Nanobody designs against the 50S ribosomal protein L7Ae-like protein from Clostridia bacterium

Target: MLMHRLKDAEEKVVGYKQALKAIERGRAQLVFLADNAPENLRVSILEMCQNRGVAIVEVASMTDLGKACGIQVDASVAAILNPHHHNS

Starting nanobody (both chains are numbered sequentially, with no antibody scheme): EVQLVESGGGLVQAGGSLRLFCAASGFTVSNYVMAWLRQAPGKRREWVALILQDGGTLYADSVKDRFTISRDNAKNTVSLQMNSLKPEDTAIYFCARLGGILNNLWGQGTQVTVSS

Predicted complex (target, then binder):
Amino acid sequence: MLMHRLKDAEEKVVGYKQALKAIERGRAQLVFLADNAPENLRVSILEMCQNRGVAIVEVASMTDLGKACGIQVDASVAAILNPHHHNS
Amino acid sequence: EVQLVESGGGLVQAGGSLRLFCAASGFTVSNYVMAWLRQAPGKRREWVALILQDGGTLYADSVKDRFTISRDNAKNTVSLQMNSLKPEDTAIYFCARLGGILNNLWGQGTQVTVSS
């Protein structure tokens, strides 16, 4: 399973801290979470998405998520951001 | 009351095509990430296609270039066009409104069976 880039102008963040900030600020359109990410990271992301009503899908592994994001390293979390919204 | 109702499932020969429909009531589909997922016998439910609020789409590798998710905002529906069907596409297909794991809304599912 791969996260596919939707459009050249589509914004995304990769990494637990960046994804968590995006969720907290209401900027995350969709979150991807790796099934084999550390459980404490998984719990934090799942709880924040639940509390904020943010769509989240699980992917099989951090390796698959890293590849889908176009990076050479594993990724625990990624988020696709809302377009055109930076005034918070 | 919020509701999702899937339709369009059935029996089809390998190589054939089928179009699934998802009618939503009680909410506006363009305000949510909408998805099609599927569950084959003895397997975990897997996502198949997603359509984002801004209209962007994402597909599982197994269905890329064969399936197309689309949204009709005037009719408040989401559909899945499935081409070049294979026996391994046999599953119950679910329409979903995503909103956090415990807040996901699911339809009852529609059976798709692809015979060789």

All structures and binding effects here are computed predictions, not measurements.

1. The nanobody's Asn31 goes to Asp in CDR1, and Gly99 to Leu and Leu102 to Pro in CDR3. Asn31 has no stable contact, Gly99 grazes the target's Gly53 loop, and Leu102 lies against the target's helical Gln50, hydrogen-bonding to it through the backbone. In the model, these mutations seem inconsequential for binding, so the start remains the incumbent. Leu99 meets target Gly53, while Pro102 rests on Gln50 without the bond, and the nanobody's Asn103 also loses a bond there. Added packing may offset the lost bonds.

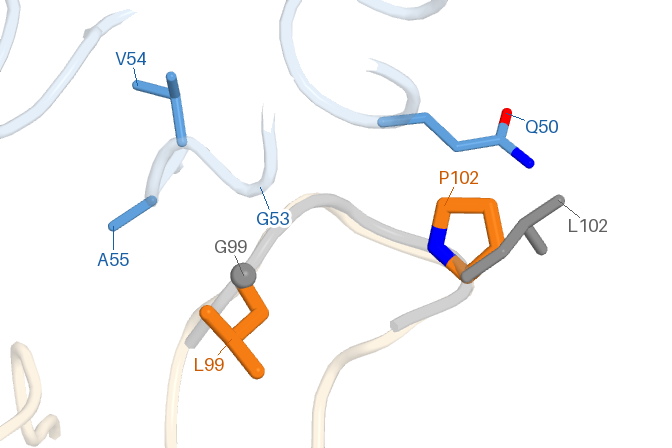
Gly99 to Leu and Leu102 to Pro near target Gln50 and Gly53 to Ala55, with old side chains gray, new ones orange and target residues blue. The close-ups each come from a single predicted structure, whose polar contacts are dashed; the text follows the consensus of the predictions, so the two can differ.

2. Thr57 goes to Leu in CDR2 and Asn104 to Asp in CDR3; neither old residue holds a target contact. The pair is a predicted loss for binding and is dropped. Leu57 only brushes target Arg5 and Asp104 stays unengaged, but CDR3 loses contacts with target Val54 and Leu46. The new charge may unsettle that loop.

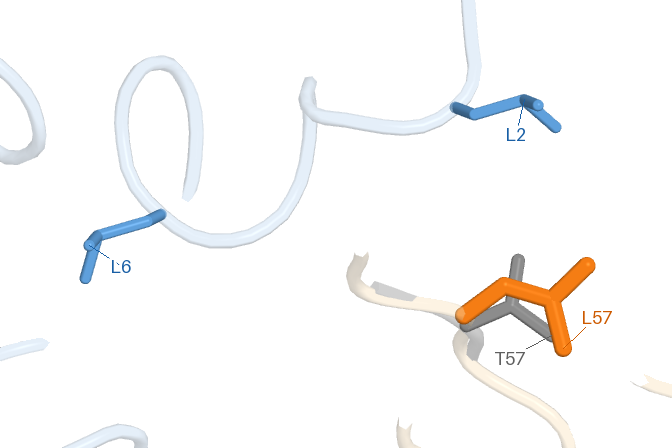
Thr57 to Leu, with target Leu2 and Leu6.

3. In CDR3, Leu98, which rests on target Ala55, goes to Phe, and Leu102, on target Gln50, goes to Gln. Owing to these mutations, the modelled complex weakens sharply, and no reliable pose emerges. Position 102 tolerates proline, so crowding by the Phe98 ring is the likelier cause.

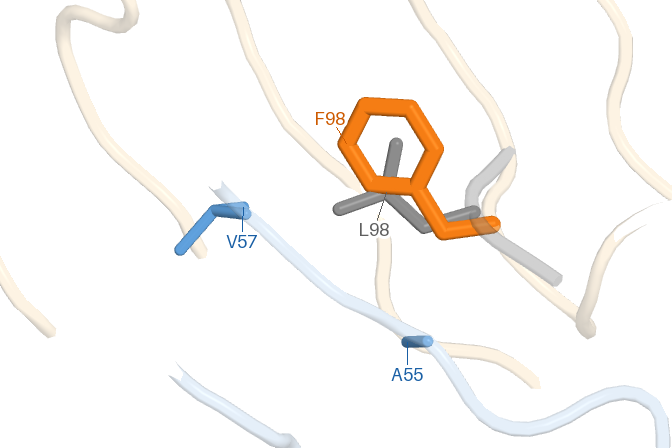
Leu98 to Phe, overlaid on the incumbent's pose, with target Ala55 and Val57.

4. Thr57, without a contact, again goes to Leu, and Ile101, which sits against target Leu46 and Ile56, goes to Ala. The combination appears inconsequential for predicted binding and is not kept. Leu57 again skims target Arg5, and Ala101 only just reaches its old partners. Bulk at 101 looks dispensable, and suspicion for design 2 shifts toward Asp104.

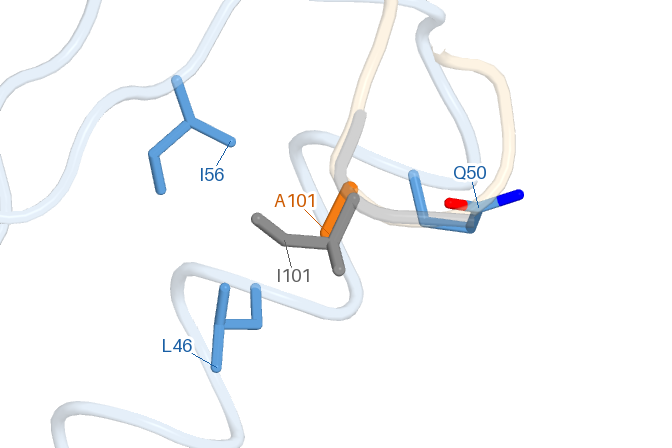
Ile101 to Ala, with target Leu46, Gln50 and Ile56.

5. In CDR2, Leu50 goes to Ile, Thr57 to Leu and Tyr59 to Lys. Leu50 contacts target Val57, Thr57 is unengaged, and Tyr59 grazes target Leu2. The set is a predicted gain for binding and becomes the incumbent. Ile50 now meets target Leu30, framework Trp47 gains target Phe32, and Gly99 forms a backbone bond with target Ile56. Leu57 and Lys59 lightly touch target His4. Better seating on the target's hydrophobic strands is plausible, though no mutation is isolated.

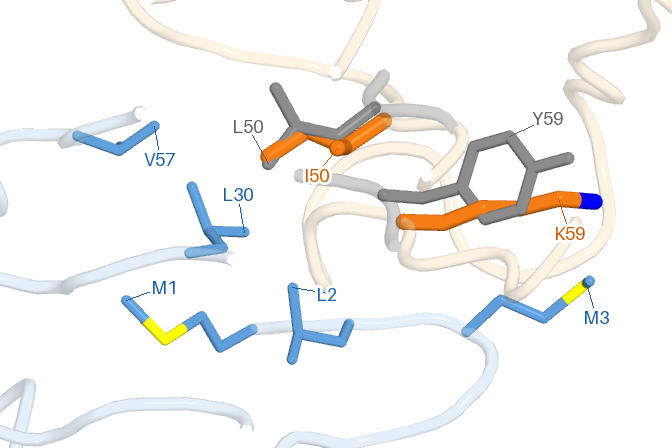
Leu50 to Ile and Tyr59 to Lys, with target Met1 to Met3, Leu30 and Val57.

6. Val33 in CDR1, which contacts target Ala55, goes to Ile, and Gly100 in CDR3, backbone-bonded to target Val54, goes to Ser. With both, the modelled complex strengthens, and this design becomes the incumbent. Ile33 reaches target Gln29 and Leu30, while Ser100 hydrogen-bonds to target Gln50 as Leu102 gives up its own bond there. Either the longer aliphatic chain or the new hydroxyl could be responsible.

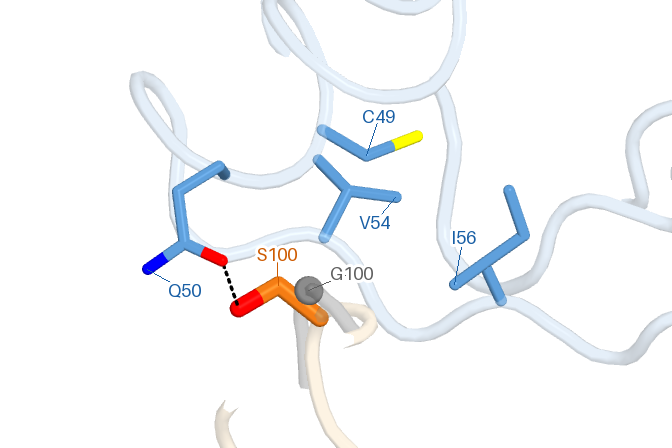
Gly100 to Ser, with target Cys49, Gln50, Val54 and Ile56.

7. Leu57 goes to Ile, Ser100 to Tyr and Asn104 to Leu. In the incumbent, Leu57 lies on target Met1 and Met3 and pairs backbones with His4, Ser100 bonds to target Gln50, and Asn104 grazes target Ile56. These mutations seem strongly unfavorable to predicted binding, leaving no credible pose. Tyrosine may be too large beside the target helix, or branching at 57 may disturb the pairing.

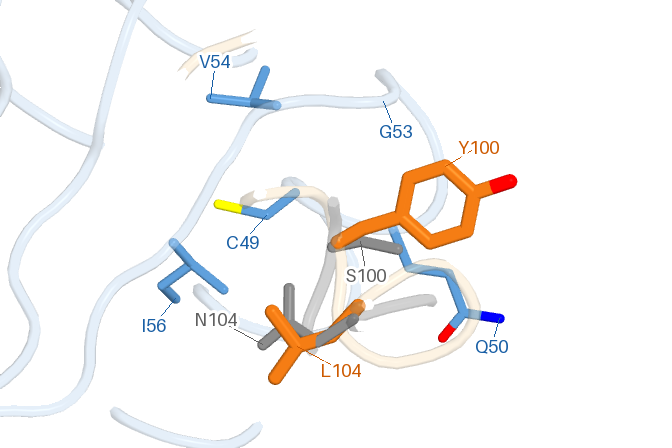
Ser100 to Tyr and Asn104 to Leu, with target Cys49, Gln50, Gly53, Val54 and Ile56.

8. Asp54 in CDR2, which brushes target Pro83, goes to Ser, while Ser100 and Leu102, both on target Gln50, go to His and Arg. The set is computed to be binding-neutral, and the incumbent stands. His100 trades the hydrogen bond for packing against target Cys49 and Gln50, Arg102 makes only glancing contact, and Ser54 makes none. Position 100 evidently accepts a ring, so size alone explains design 7 poorly.

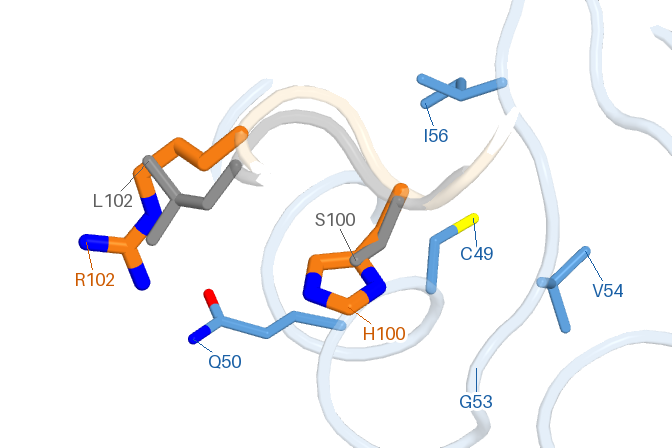
Ser100 to His and Leu102 to Arg, with target Cys49, Gln50, Gly53, Val54 and Ile56.

9. In CDR2, Leu52, which leans on target Gln29, goes to Asn, and Gly56, with no stable contact, goes to Leu. Owing to the pair, the modelled complex weakens drastically and has no dependable pose. Asparagine removes a hydrophobic surface, while leucine may strain the CDR2 turn.

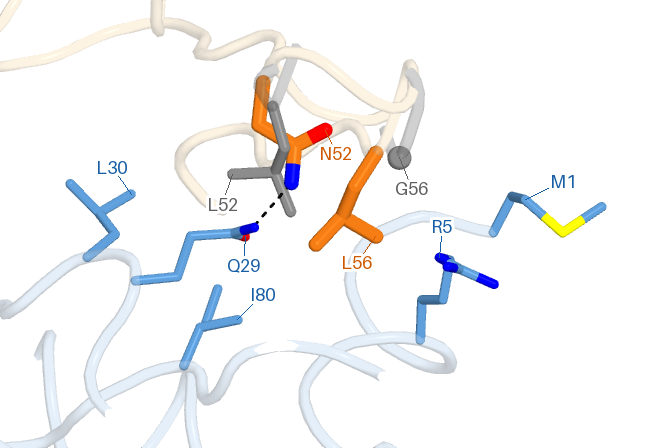
Leu52 to Asn and Gly56 to Leu, with target Met1, Arg5, Gln29, Leu30 and Ile80.

10. Asp54 goes to Leu, Gly55 to Ile and Gly99 to Ser. Asp54 skims target Pro83, Gly55 is unengaged, and Gly99 is backbone-bonded to target Ile56. The mutations appear highly unfavorable to computed binding, and the pose becomes uncertain. Position 99 accepted leucine earlier, so the CDR2 turn is more suspect: glycine allows backbone angles that isoleucine resists.

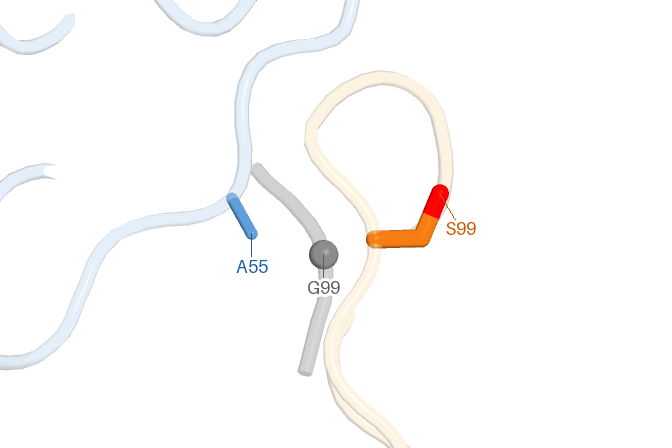
Gly99 to Ser, overlaid on the incumbent's pose, with target Ala55.

11. Gly55, which has no target partner, goes to Asn, and Leu98, against target Val57, goes to Ile. This is a predicted loss for binding and is dropped. Ile98 keeps its partner and CDR3 gains some packing, but Trp47 and Ile50 both leave target Phe32, and Ser100 loses its bond to target Gln50. Disengaging from the hydrophobic patch probably outweighs the gains.

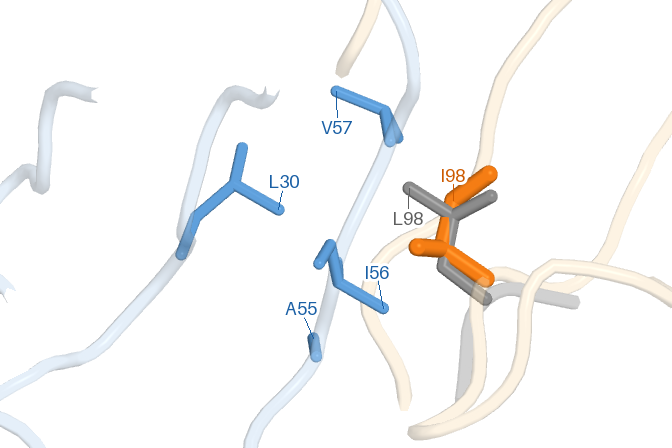
Leu98 to Ile, with target Leu30 and Ala55 to Val57.

12. Lys59 returns to Tyr, and Gly99 goes to Thr. Lys59 contacts target Met3 and Arg5 and pairs backbones with His4; Gly99 bonds to target Ile56. With these mutations, the modelled complex holds much as before, and the incumbent stays. Tyr59 preserves the pairing, and Thr99 bonds to the backbone of target Ala55 instead. Main-chain bonding may matter more than side-chain identity at both positions.

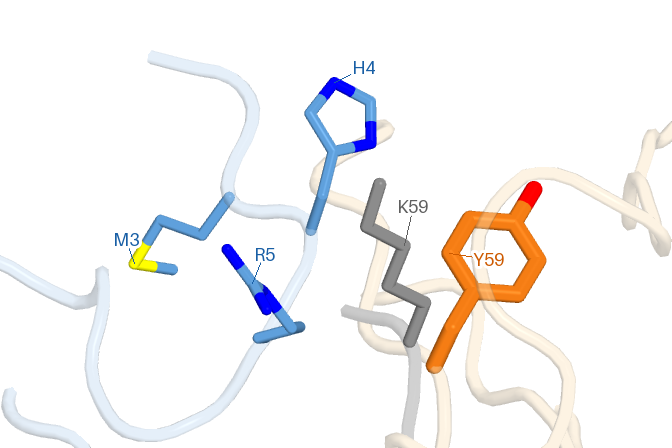
Lys59 to Tyr, with target Met3, His4 and Arg5.

13. Ile50 goes to Val, Leu52 to Asn and Gly55 to Ile. Ile50 covers target Leu30 and Phe32, Leu52 touches target Gln29, and Gly55 is free. The set seems severely unfavorable to predicted binding, with no trustworthy pose. Asn52 and Ile55 each appeared in an earlier collapse, so the shorter valine cannot be singled out.

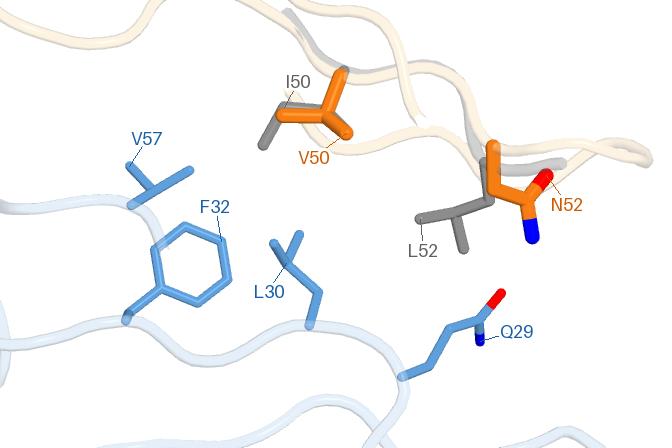
Leu52 to Asn and Ile50 to Val, overlaid on the incumbent's pose, with target Gln29, Leu30, Phe32 and Val57.

14. Gly56 goes to His, Leu58 to Met and Asn103 to Ile. Gly56 is unengaged, Leu58 rests on target Ile80, and Asn103 grazes target Gln50. Together they are a large predicted loss for binding, and no pose is convincing. As in design 9, a bulky residue at 56 may distort the turn, although the other mutations could contribute.

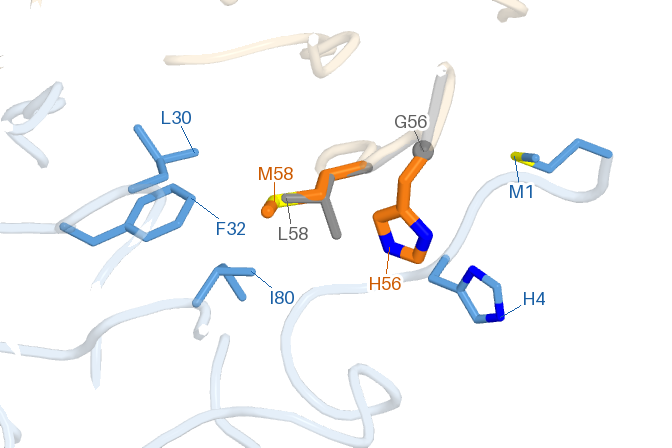
Leu58 to Met and Gly56 to His, overlaid on the incumbent's pose, with target Met1, His4, Leu30, Phe32 and Ile80.

15. Ile50, on target Leu30 and Phe32, goes to Thr, and Leu57, on the target's N-terminal methionines and His4, goes to Arg. Owing to these mutations, the modelled complex weakens, and they are dropped. Thr50 hardly reaches target Leu30, and Arg57 merely brushes target His4 and Leu6, without the backbone bond. Both sites probably prefer nonpolar side chains.

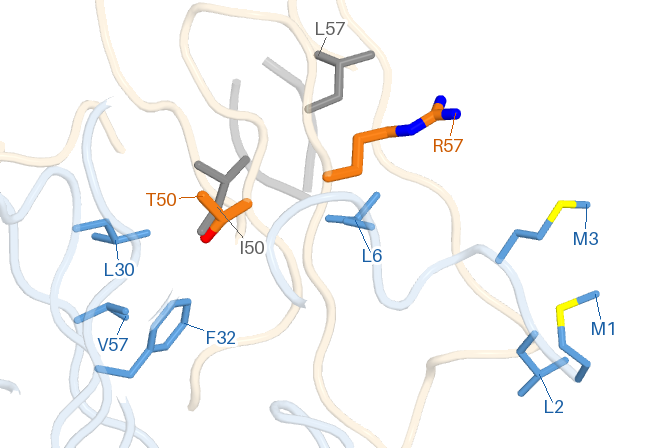
Leu57 to Arg and Ile50 to Thr, with target Met1 to Met3, Leu6, Leu30, Phe32 and Val57.

16. Gly56, without a contact, goes to Ser, and Ile101, against target Leu46, Ile56 and Glu58, goes to Ala. The pair appears favorable to predicted binding and becomes the incumbent. Ser56 stays unengaged. Ala101 nestles against target Cys49 and Gln50 and pairs backbones with Val54 and Ile56, while Leu102 takes over target Leu46; the hydrogen bonds from Gly99 and Ser100 disappear. The smaller residue may let CDR3 approach the target strand. Ala101 brought no gain in design 4, so any benefit probably depends on Ser56 or the intervening mutations.

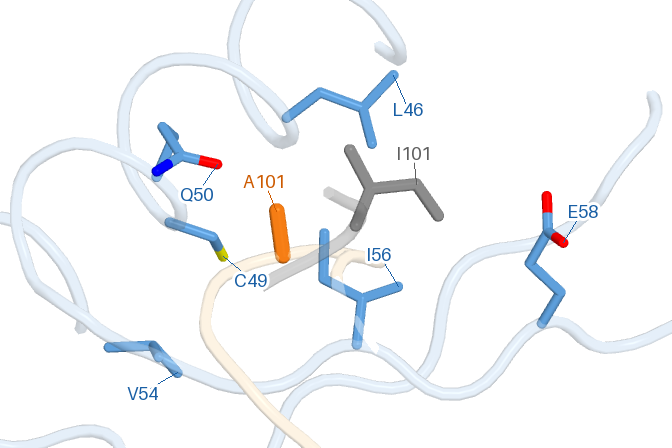
Ile101 to Ala, with target Leu46, Cys49, Gln50, Val54, Ile56 and Glu58.

17. Ile50, on target Leu30 and Phe32, goes to Asn, and Leu58, on target His4 and Phe32, goes to Ile. This is a heavy predicted loss for binding, with no reliable pose. A polar residue at 50 probably suits the hydrophobic patch poorly, as in design 15, though reshaping 58 may also hurt.

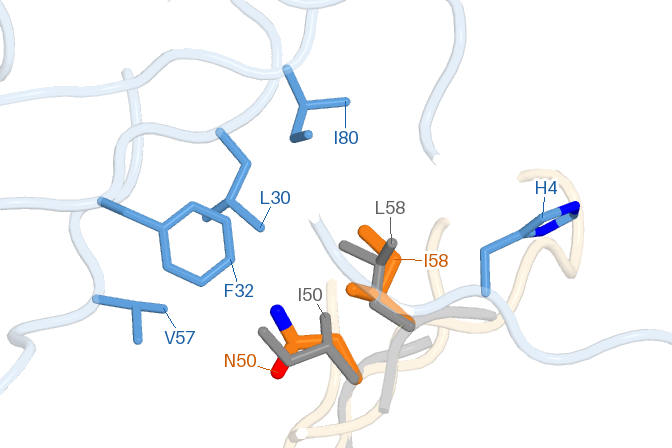
Leu58 to Ile and Ile50 to Asn, overlaid on the incumbent's pose, with target His4, Leu30, Phe32, Val57 and Ile80.

Design 16 is the best overall, with a confidently modelled interface and far better predicted binding than the start. It carries Val33 to Ile, Leu50 to Ile, Gly56 to Ser, Thr57 to Leu, Tyr59 to Lys, Gly100 to Ser and Ile101 to Ala.

Final nanobody: EVQLVESGGGLVQAGGSLRLFCAASGFTVSNYIMAWLRQAPGKRREWVAIILQDGSLLKADSVKDRFTISRDNAKNTVSLQMNSLKPEDTAIYFCARLGSALNNLWGQGTQVTVSS

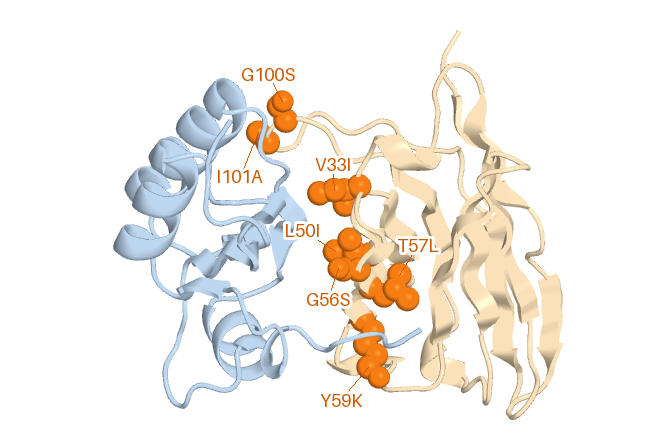
The final complex, with the target pale blue, the nanobody pale orange and mutated side chains as orange spheres.

The predictions favor hydrophobic cover for the target's Leu30 and Phe32, supplied by the nanobody's Ile33, Trp47, Ile50 and Leu58. They favor backbone pairing with target His4 through positions 57 and 59, with leucine at 57 and either lysine or tyrosine at 59. In CDR3, they favor leucine at 98 and, in the final setting, a small residue at 101 that pairs with target Val54 and Ile56. Positions 99, 100 and 102 are more permissive. At the edges, Asn103 bonds to target Gln50, and framework Arg44 forms a salt bridge with target Asp35.

They disfavor polar residues at nanobody positions 50 and 52, replacing Gly55, bulk at 56, and changes to Leu58 or Leu98. Each of these was tested only alongside other mutations, so the individual warnings remain inferences.